# Antibody Fv substitutions at the surface of a YlxR domain-containing protein

The binder, an antibody Fv, covers a largely helical surface of a YlxR domain-containing protein, along with an adjacent strand and loop. All structures and binding effects here are model predictions, untested by experiment.

Target sequence: MKQRKVPLRKCVACHEMMPKKQLIRVVKTPEDEVLIDLTGKKSGRGAYLCGKAACFKLAQKSKALDRALKHSVHPDIYEQLSRDFAAVEEEFLAAQGSVQDE

Starting Fv: VH: EVKLVESGGGLVQPGGSLKLSCATSGFSVSKHIMYWVRQNSEKRLEWVAFILGSGGTTFYADIVKGRFTISRDNAKNTLYLQMSRLKSEDTAMYYCTRDKVQINDNGLILYYFADWGQGTLVTVSA VL: DIQMTQTTSSLSASLGDRVTISCRASQDIFKRLNWYQQKPDGTVKLLIFYASNLESGVPSRFSGSGSGTDYSLTISNLEQEDIATYFCQQDLGSHVTFGGGTKLEIL

Modelled complex:
Amino acid sequence: MKQRKVPLRKCVACHEMMPKKQLIRVVKTPEDEVLIDLTGKKSGRGAYLCGKAACFKLAQKSKALDRALKHSVHPDIYEQLSRDFAAVEEEFLAAQGSVQDE
Amino acid sequence: EVKLVESGGGLVQPGGSLKLSCATSGFSVSKHIMYWVRQNSEKRLEWVAFILGSGGTTFYADIVKGRFTISRDNAKNTLYLQMSRLKSEDTAMYYCTRDKVQINDNGLILYYFADWGQGTLVTVSA
Amino acid sequence: DIQMTQTTSSLSASLGDRVTISCRASQDIFKRLNWYQQKPDGTVKLLIFYASNLESGVPSRFSGSGSGTDYSLTISNLEQEDIATYFCQQDLGSHVTFGGGTKLEIL
């Protein structure tokens, strides 16, 4: 019997593959807003990123979100996304625990 | 009811040290972004430092970096500002503030200084 | 750091007037701008967040607008209790900065 497949995604900054639940989805909405998608279901082009401060810094330096989202992302938005994750980390982890991957 | 009460201000000579406290009630200090903001004699407001709720990561304004340390004691529900090598430019009313994090209809995470204490005065004078 | 400029440091108006206080950022702050009222006794209160959202309990005669680098606070139908200093504040990234304040006096 095959083991159950765990959905993997690549962190756009460090390029490591890991379970989707361990990554932050950053989305560019149809309104051209770049924000953290807490549910994983928000409409728009998405990219996945590790929640580590080092990965946010690496993404900013390499413009990883600009390429992944096909949208110019101001450096201050990268800092804002890092602050956003830290501010909602507890809520994000709780929501991930209740959401099944499909 | 949310309350923030600053203390520990006073007169100190240049090069001296002070530790400010912010006693809080009505919320858990560990679950909010907490700030120190100061207002000088010209009435200009300056952010000094903040500490994130999760993980306790700290941030400092460049003018105080290396001299000031923000910290908290979760058991006492108290925020601190340790100030060292004080200068006359540090003379100000020091406010403790609590951030309120909101998520708007578009999913943006918004920050503002929702609750302010009454301040504690620090005077740095020879 | 992002500089926030309130070019008008003081203004006077009459009861019932409509006033507009301007705030300019040194770069795009993506509407991450808040407005605060400081009463003469030193107490500080949030009025507007995210450029245009009215905080609960704030009178509807206060409104905010703007985007990019240019923002404004409008107070319609001035009342005596509106004697205060008004500060804008940007909250983009990790470096919070305030405007220099605009002191409002009522004649």
């Amino acid at each position: 019997m095959k083991q159950r497949k765990v959905p993997l995604r690549k962190c756009v900054a460090c390029h490591e593959m890991m379970p989707k639940k361990q990554l932050i989805r950053v989305v560019k909405t149809p309104e051209d807003e770049v924000l953290i998608d807490l549910t994983g279901k928000k409409s728009g082009r998405g990219a996945y990123l590790c929640g580590k401060a080092a990965c946010f810094k690496l993404a900013q330096k390499s413009k990883a979100l600009d390429r992944a989202l096909k949208h110019s992302v101001h450096p201050d938005i990268y800092e804002q996304l890092s602050r956003d994750f830290a501010a909602v980390e507890e809520e994000f982890l709780a929501a991930q625990g209740s959401v099944q991957d499909e | 009811e949310v309350k923030l009460v600053e203390s520990g201000g006073g007169l100190v000579q240049p090069g001296g040290s002070l530790k400010l406290s912010c006693a809080t009630s009505g919320f858990s200090v560990s679950k909010h972004i907490m700030y120190w903001v100061r207002q000088n004699s010209e009435k200009r407001l300056e952010w000094v430092a903040f500490i994130l709720g999760s993980g306790g990561t700290t941030f400092y304004a460049d003018i105080v970096k290396g001299r000031f340390t923000i910290s908290r004691d979760n058991a006492k529900n108290t925020l601190y500002l340790q100030m060292s090598r004080l200068k006359s430019e540090d003379t100000a009313m020091y406010y403790c503030t609590r951030d309120k994090v909101q998520i708007n209809d578009n999913g943006l995470i918004l920050y503002y200084f929702a609750d302010w204490g009454q301040g504690t005065l620090v005077t740095v004078s020879a | 750091d992002i500089q926030m400029t309130q070019t008008t440091s003081s203004l006077s108006a009459s009861l019932g007037d409509r006033v507009t206080i301007s705030c300019r950022a040194s770069q795009d702050i993506f509407k991450r701008l808040n407005w605060y009222q400081q009463k003469p006794d030193g107490t500080v209160k949030l009025l507007i967040f995210y450029a245009s959202n009215l905080e609960s309990g704030v009178p509807s005669r206060f409104s905010g607008s703007g985007s990019g680098t240019d923002y404004s606070l409008t107070i319609s139908n001035l009342e005596q209790e509106d004697i205060a200093t008004y500060f804008c504040q940007q909250d983009l990234g990790s470096h919070v900065t305030f405007g220099g304040g605009t002191k409002l006096e009522i004649l």

Heavy- and light-chain positions carry the prefixes H: and L:, and unprefixed residues belong to the target. Numbering is sequential along each chain, not by an antibody scheme. Each trial is compared with the parent sequence, the best design up to that point.

## Loops facing the target helix

Trial 1 substitutes R to S at position L:32 and S to A at L:94. Predicted affinity falls sharply. In the parent, L:R32 of CDR-L1 rests against Q80, while L:S94 of CDR-L3 only grazes E79. Serine may be too short to replace the arginine, but the variant has no reliable pose to confirm this.

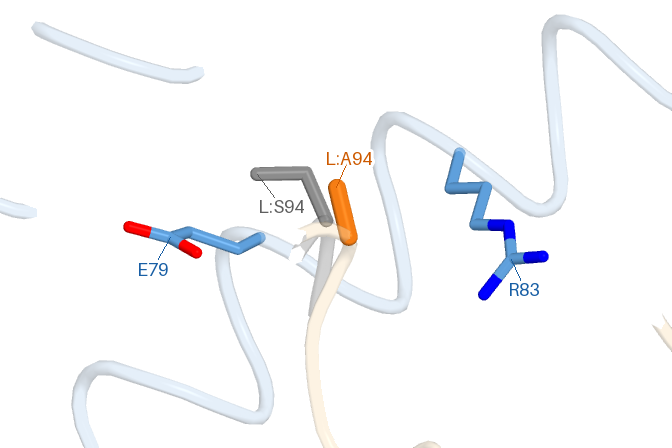
S to A at L:94 on the parent pose near E79 and R83, with the old side chain gray, the new one orange and target residues blue. Here and below, any dashes link polar atoms that lie close in one sampled model; the text follows the consensus of the predictions, so the two can differ.

Trial 2 pairs Y to W at position H:111 with S to Y at L:94, and predicted affinity is lower. H:Y111, in CDR-H3, packs against R83, D84 and A87 and hydrogen-bonds to the D84 side chain and the R83 and D84 backbone. Either larger ring could crowd the helix, although the variant's placement is uncertain.

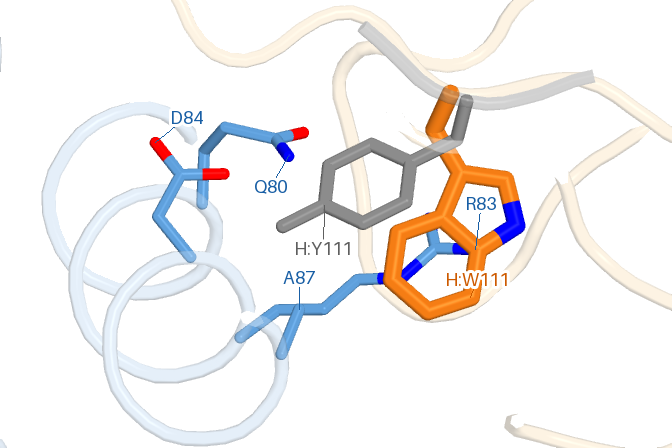
Y to W at H:111 on the parent pose, beside R83, D84 and A87.

Trial 3, R to H at position L:32 and L to S at L:92, is predicted to be harmful. The original residues lie against Q80 and D76, respectively. No dependable pose emerges, but both replacements are smaller and may leave gaps.

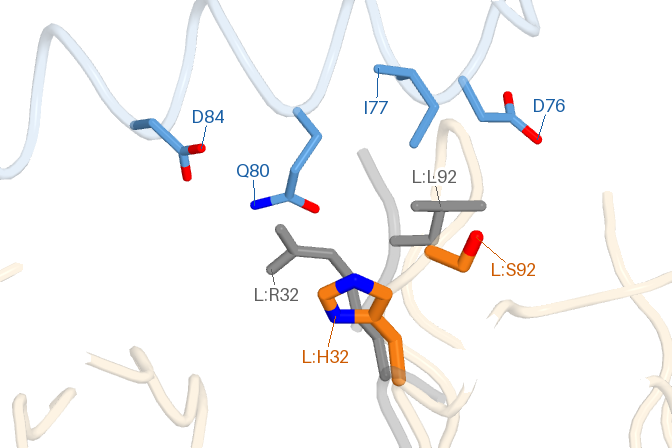
R to H at L:32 and L to S at L:92 on the parent pose, near D76, I77 and Q80.

Trial 4 makes D to E at position H:99 and Y to F at H:111. The variant is far inferior by the score and cannot be placed with confidence. H:D99 only brushes R83. Phenylalanine lacks the tyrosine's hydrogen-bonding hydroxyl, a plausible cost, though the longer glutamate may contribute.

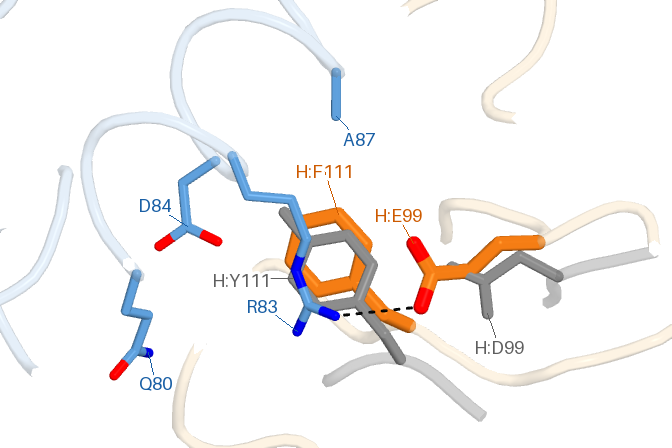
D to E at H:99 and Y to F at H:111, with R83 and D84.

With R to D at position L:32 and G to D at L:93, trial 5 has much lower predicted affinity. The parent packs L:R32 against Q80 and bonds the L:G93 backbone to Q80 and R83. The new pose is unresolved, but added carboxylates could be repelled by a helix bearing D76, E79 and D84.

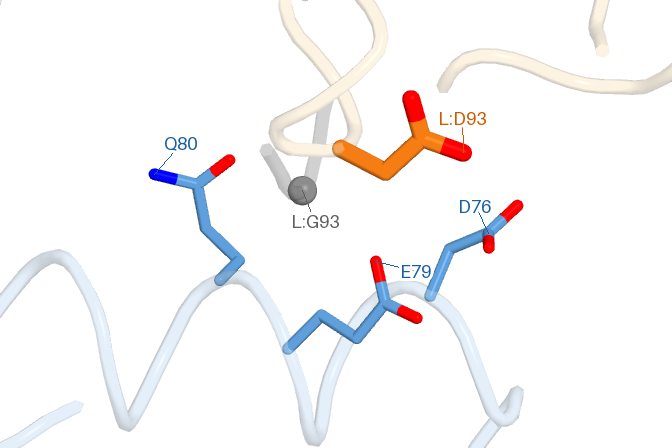
G to D at L:93 on the parent pose, near D76, E79 and Q80.

Trial 6 introduces R to Q at position L:32 and L to F at L:92. Predicted affinity again falls steeply. Without a trustworthy pose, it is unknown whether the original packing on Q80 and D76 survives. Lost positive charge is a possible cause, though L:R32 is never substituted alone.

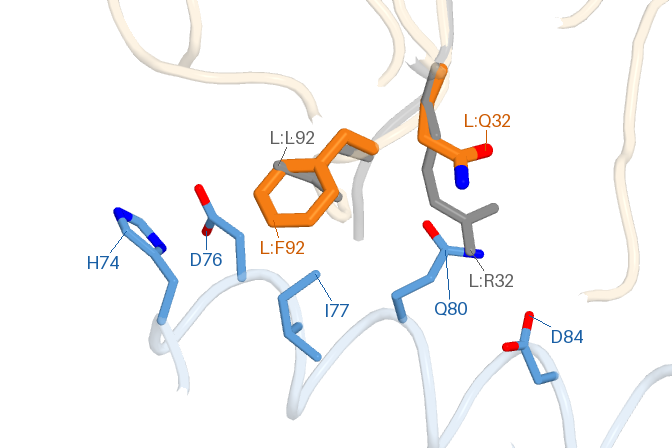
R to Q at L:32 and L to F at L:92 on the parent pose, near D76, I77 and Q80.

## Heavy-chain contacts around A87 and light-chain contacts at the rim

Trial 7 combines I to F at position H:33 with G to R at H:53. Predicted affinity rises, and this variant becomes the parent sequence. In CDR-H1, isoleucine scarcely reaches R83 and A87, whereas phenylalanine packs on both and on A86. In CDR-H2, glycine has no stable contact, whereas arginine lies against A87 and hydrogen-bonds to its backbone. Small alanines plausibly leave room for both larger side chains, whose contributions cannot be separated.

The pose also shifts. H:F59 meets E79, L:F30 meets D32 and E33, and L:R32 now forms a salt bridge with E33. The links from H:K31 to E90, H:S54 to E89 and L:Q27 to D76 disappear.

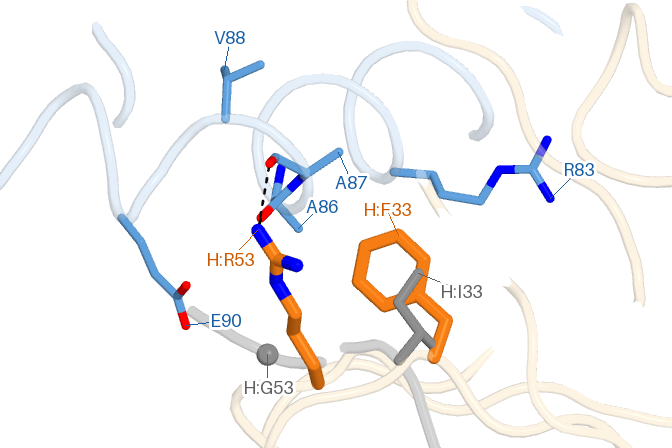
I to F at H:33 and G to R at H:53, with R83, A86 and A87.

Trial 8 substitutes F to L at position H:50 and R to F at L:32. It is predicted to be very harmful, and no convincing pose is found. Leucine removes an aromatic face from R83, and phenylalanine cannot form the salt bridge to E33, so either loss could matter.

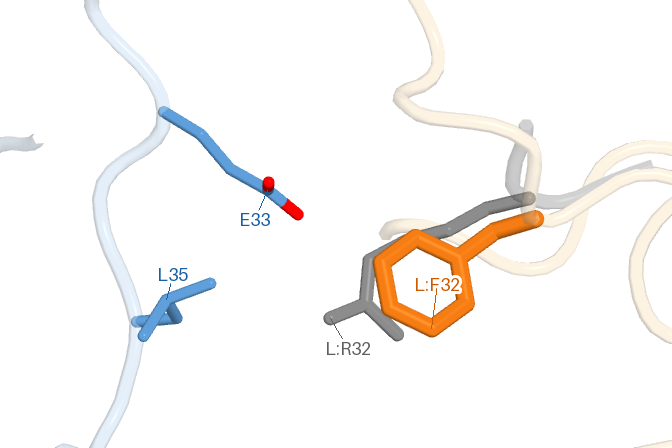
R to F at L:32 on the parent pose, beside E33 and L35.

Trial 9, L to E at position H:108 and H to K at L:95, is inferior by the score. The leucine's packing on L35 gives way to a glutamate that hardly reaches K42. Lysine forms a salt bridge with D76, replacing the histidine's packing there and its hydrogen bond to E79. The L:F30 contact with D32 and the L:R32 bridge to E33 also go. The new ion pair apparently does not repay these losses.

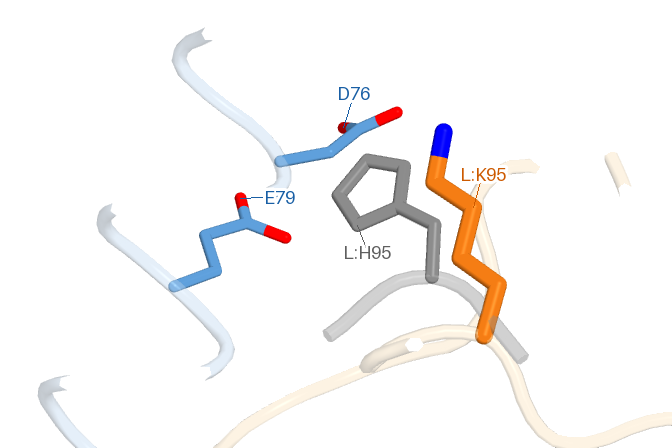
H to K at L:95, with D76 and E79.

In trial 10, R to L at position H:53 accompanies R to L at L:32, and predicted affinity is far lower. The pose is indeterminate, but leucine side chains can supply neither the hydrogen bond to the A87 backbone nor the salt bridge to E33.

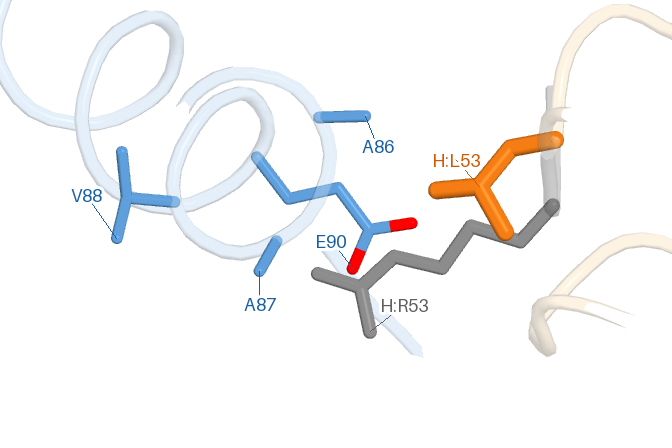
R to L at H:53 on the parent pose, near A86, A87 and E90.

## CDR-H3, CDR-L3 and the surroundings of R83

Trial 11 makes I to S at position H:103 and S to N at L:94. Predicted affinity falls. The isoleucine's packing on L38 and V88 vanishes. L:S94, which in this parent hydrogen-bonds to E79 and Q80, becomes an asparagine that only skims E79 and R83. The binder shifts, gaining contacts that include a salt bridge from H:R53 to E91, while H:F33 leaves R83 and A86 and H:Y35 loses its bond to R83. Lost hydrophobic packing is a plausible contributor.

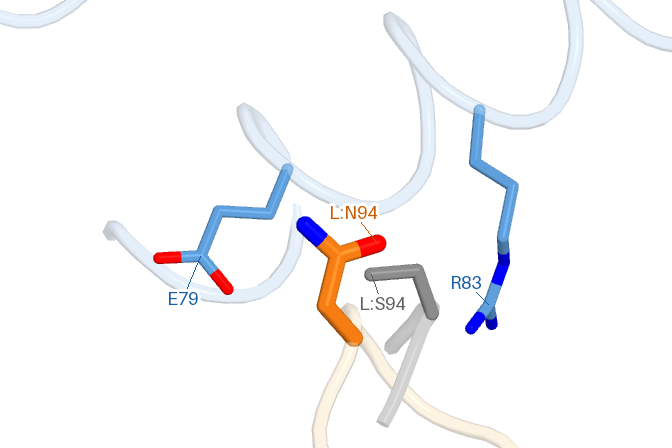
S to N at L:94 near E79 and R83, with the parent laid onto the new pose.

Trial 12 pairs Y to H at position H:111 with D to G at L:91. The result is far inferior by the score. Both original residues engage R83, the tyrosine through packing and a backbone hydrogen bond and the aspartate through a salt bridge. Disturbing both may loosen that site, but the model offers no firm pose.

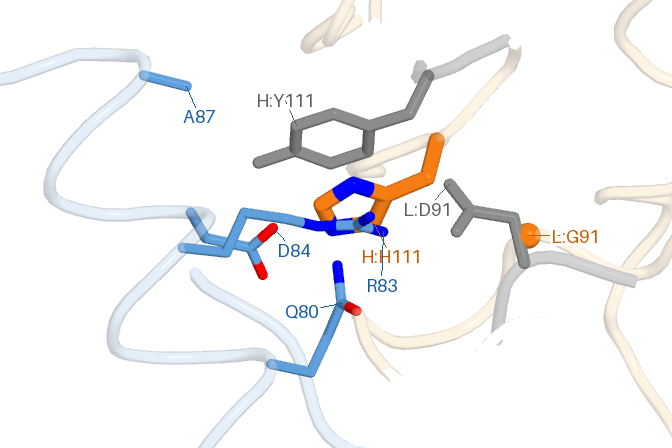
Y to H at H:111 and D to G at L:91 on the parent pose, around R83 and D84.

Trial 13, D to T at position L:91 and S to G at L:94, is predicted to be harmless but no better, so the parent stays. A backbone hydrogen bond to R83 replaces the salt bridge. Glycine gives up the serine's bonds to E79 and Q80, and L:F30 leaves D32. These contacts appear dispensable in this combination.

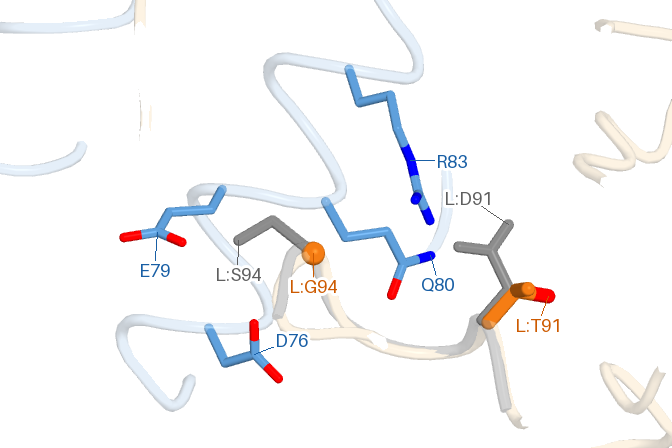
D to T at L:91 and S to G at L:94, with E79, Q80 and R83.

Trial 14 introduces R to L at position H:53 and L to E at L:92. Predicted affinity drops steeply, with no credible pose. As in trial 10, the arginine's bond to A87 is forfeited. Glutamate also puts a charge where leucine packs on I77, so the cause remains ambiguous.

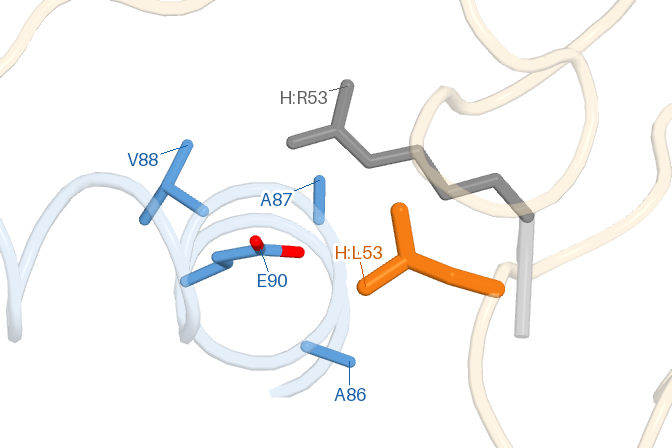
R to L at H:53, near A86, A87 and V88.

Trial 15 substitutes D to N at position L:91 and G to S at L:93. Predicted affinity is essentially unchanged, and neither is retained. Asparagine hydrogen-bonds to R83 in place of the salt bridge, while serine, like glycine, makes only glancing contact. L:S94 gains packing on R83 and L:H95 on E79, perhaps offsetting the loss of the H:Y35 and H:F50 contacts with R83.

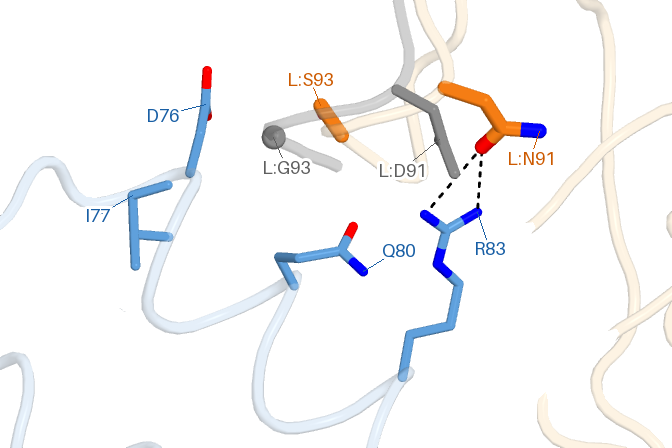
D to N at L:91 and G to S at L:93, with Q80 and R83.

Trial 16 combines Y to H at position H:111 with L to Y at L:92. Predicted affinity is higher, and both are kept. Histidine preserves packing on R83 and a hydrogen bond to D84, but loses the backbone bonds and the packing on D84 and A87. Tyrosine maintains the leucine's contact with I77, adds packing on E33 and hydrogen-bonds to the V34 backbone. L:S94 also gains a bond to D76.

Bridging helix and strand may explain the gain, although L:Y92 is not tested alone. Trial 12 shares the histidine, so its effect evidently depends on the accompanying substitution.

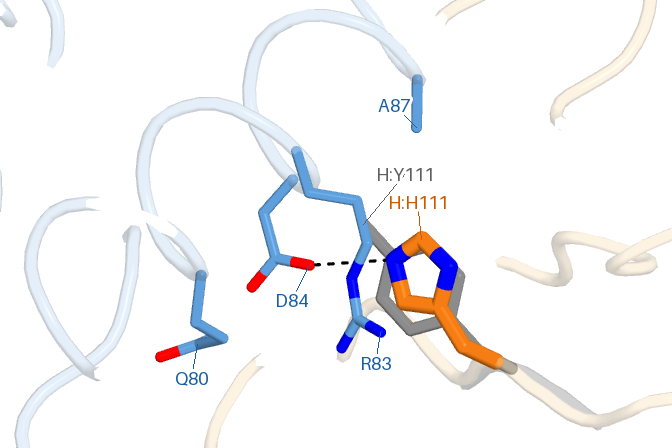
Y to H at H:111, with R83, D84 and A87.

## The complete interface

The best design is the trial 16 variant, carrying H:F33, H:R53, H:H111 and L:Y92. Its predicted affinity is far higher than that of the starting Fv, and its modelled interface is moderately confident.

Final Fv: VH: EVKLVESGGGLVQPGGSLKLSCATSGFSVSKHFMYWVRQNSEKRLEWVAFILRSGGTTFYADIVKGRFTISRDNAKNTLYLQMSRLKSEDTAMYYCTRDKVQINDNGLILHYFADWGQGTLVTVSA VL: DIQMTQTTSSLSASLGDRVTISCRASQDIFKRLNWYQQKPDGTVKLLIFYASNLESGVPSRFSGSGSGTDYSLTISNLEQEDIATYFCQQDYGSHVTFGGGTKLEIL

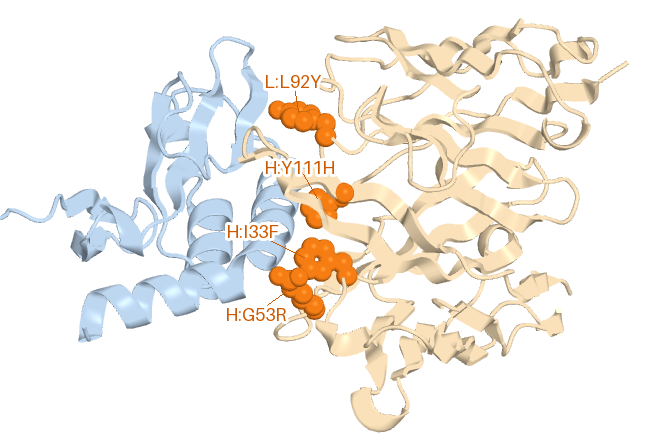
The final complex, with the target pale blue, the binder pale orange and side chains that differ from the start as orange spheres.

The predictions favor enclosing R83 with rings at H:33, H:50 and H:111, a hydrogen bond from H:Y35 and a polar residue at L:91, which need not be charged. They also favor arginine at H:53 against the A86 and A87 backbone, and hydrophobic H:I103 and H:I109 against L38 and V88. On the light-chain side, the preferred arrangement has L:R32 paired with E33, L:Y92 spanning I77 and the strand, and L:S94 and L:H95 bonding to D76 and E79.

Because all substitutions come in pairs, the cautions are inferences. The predictions disfavor replacing L:R32, putting leucine at H:53, removing hydrogen-bonding capacity at H:111, adding acidic residues near the acidic helix, and making H:103 or H:108 polar.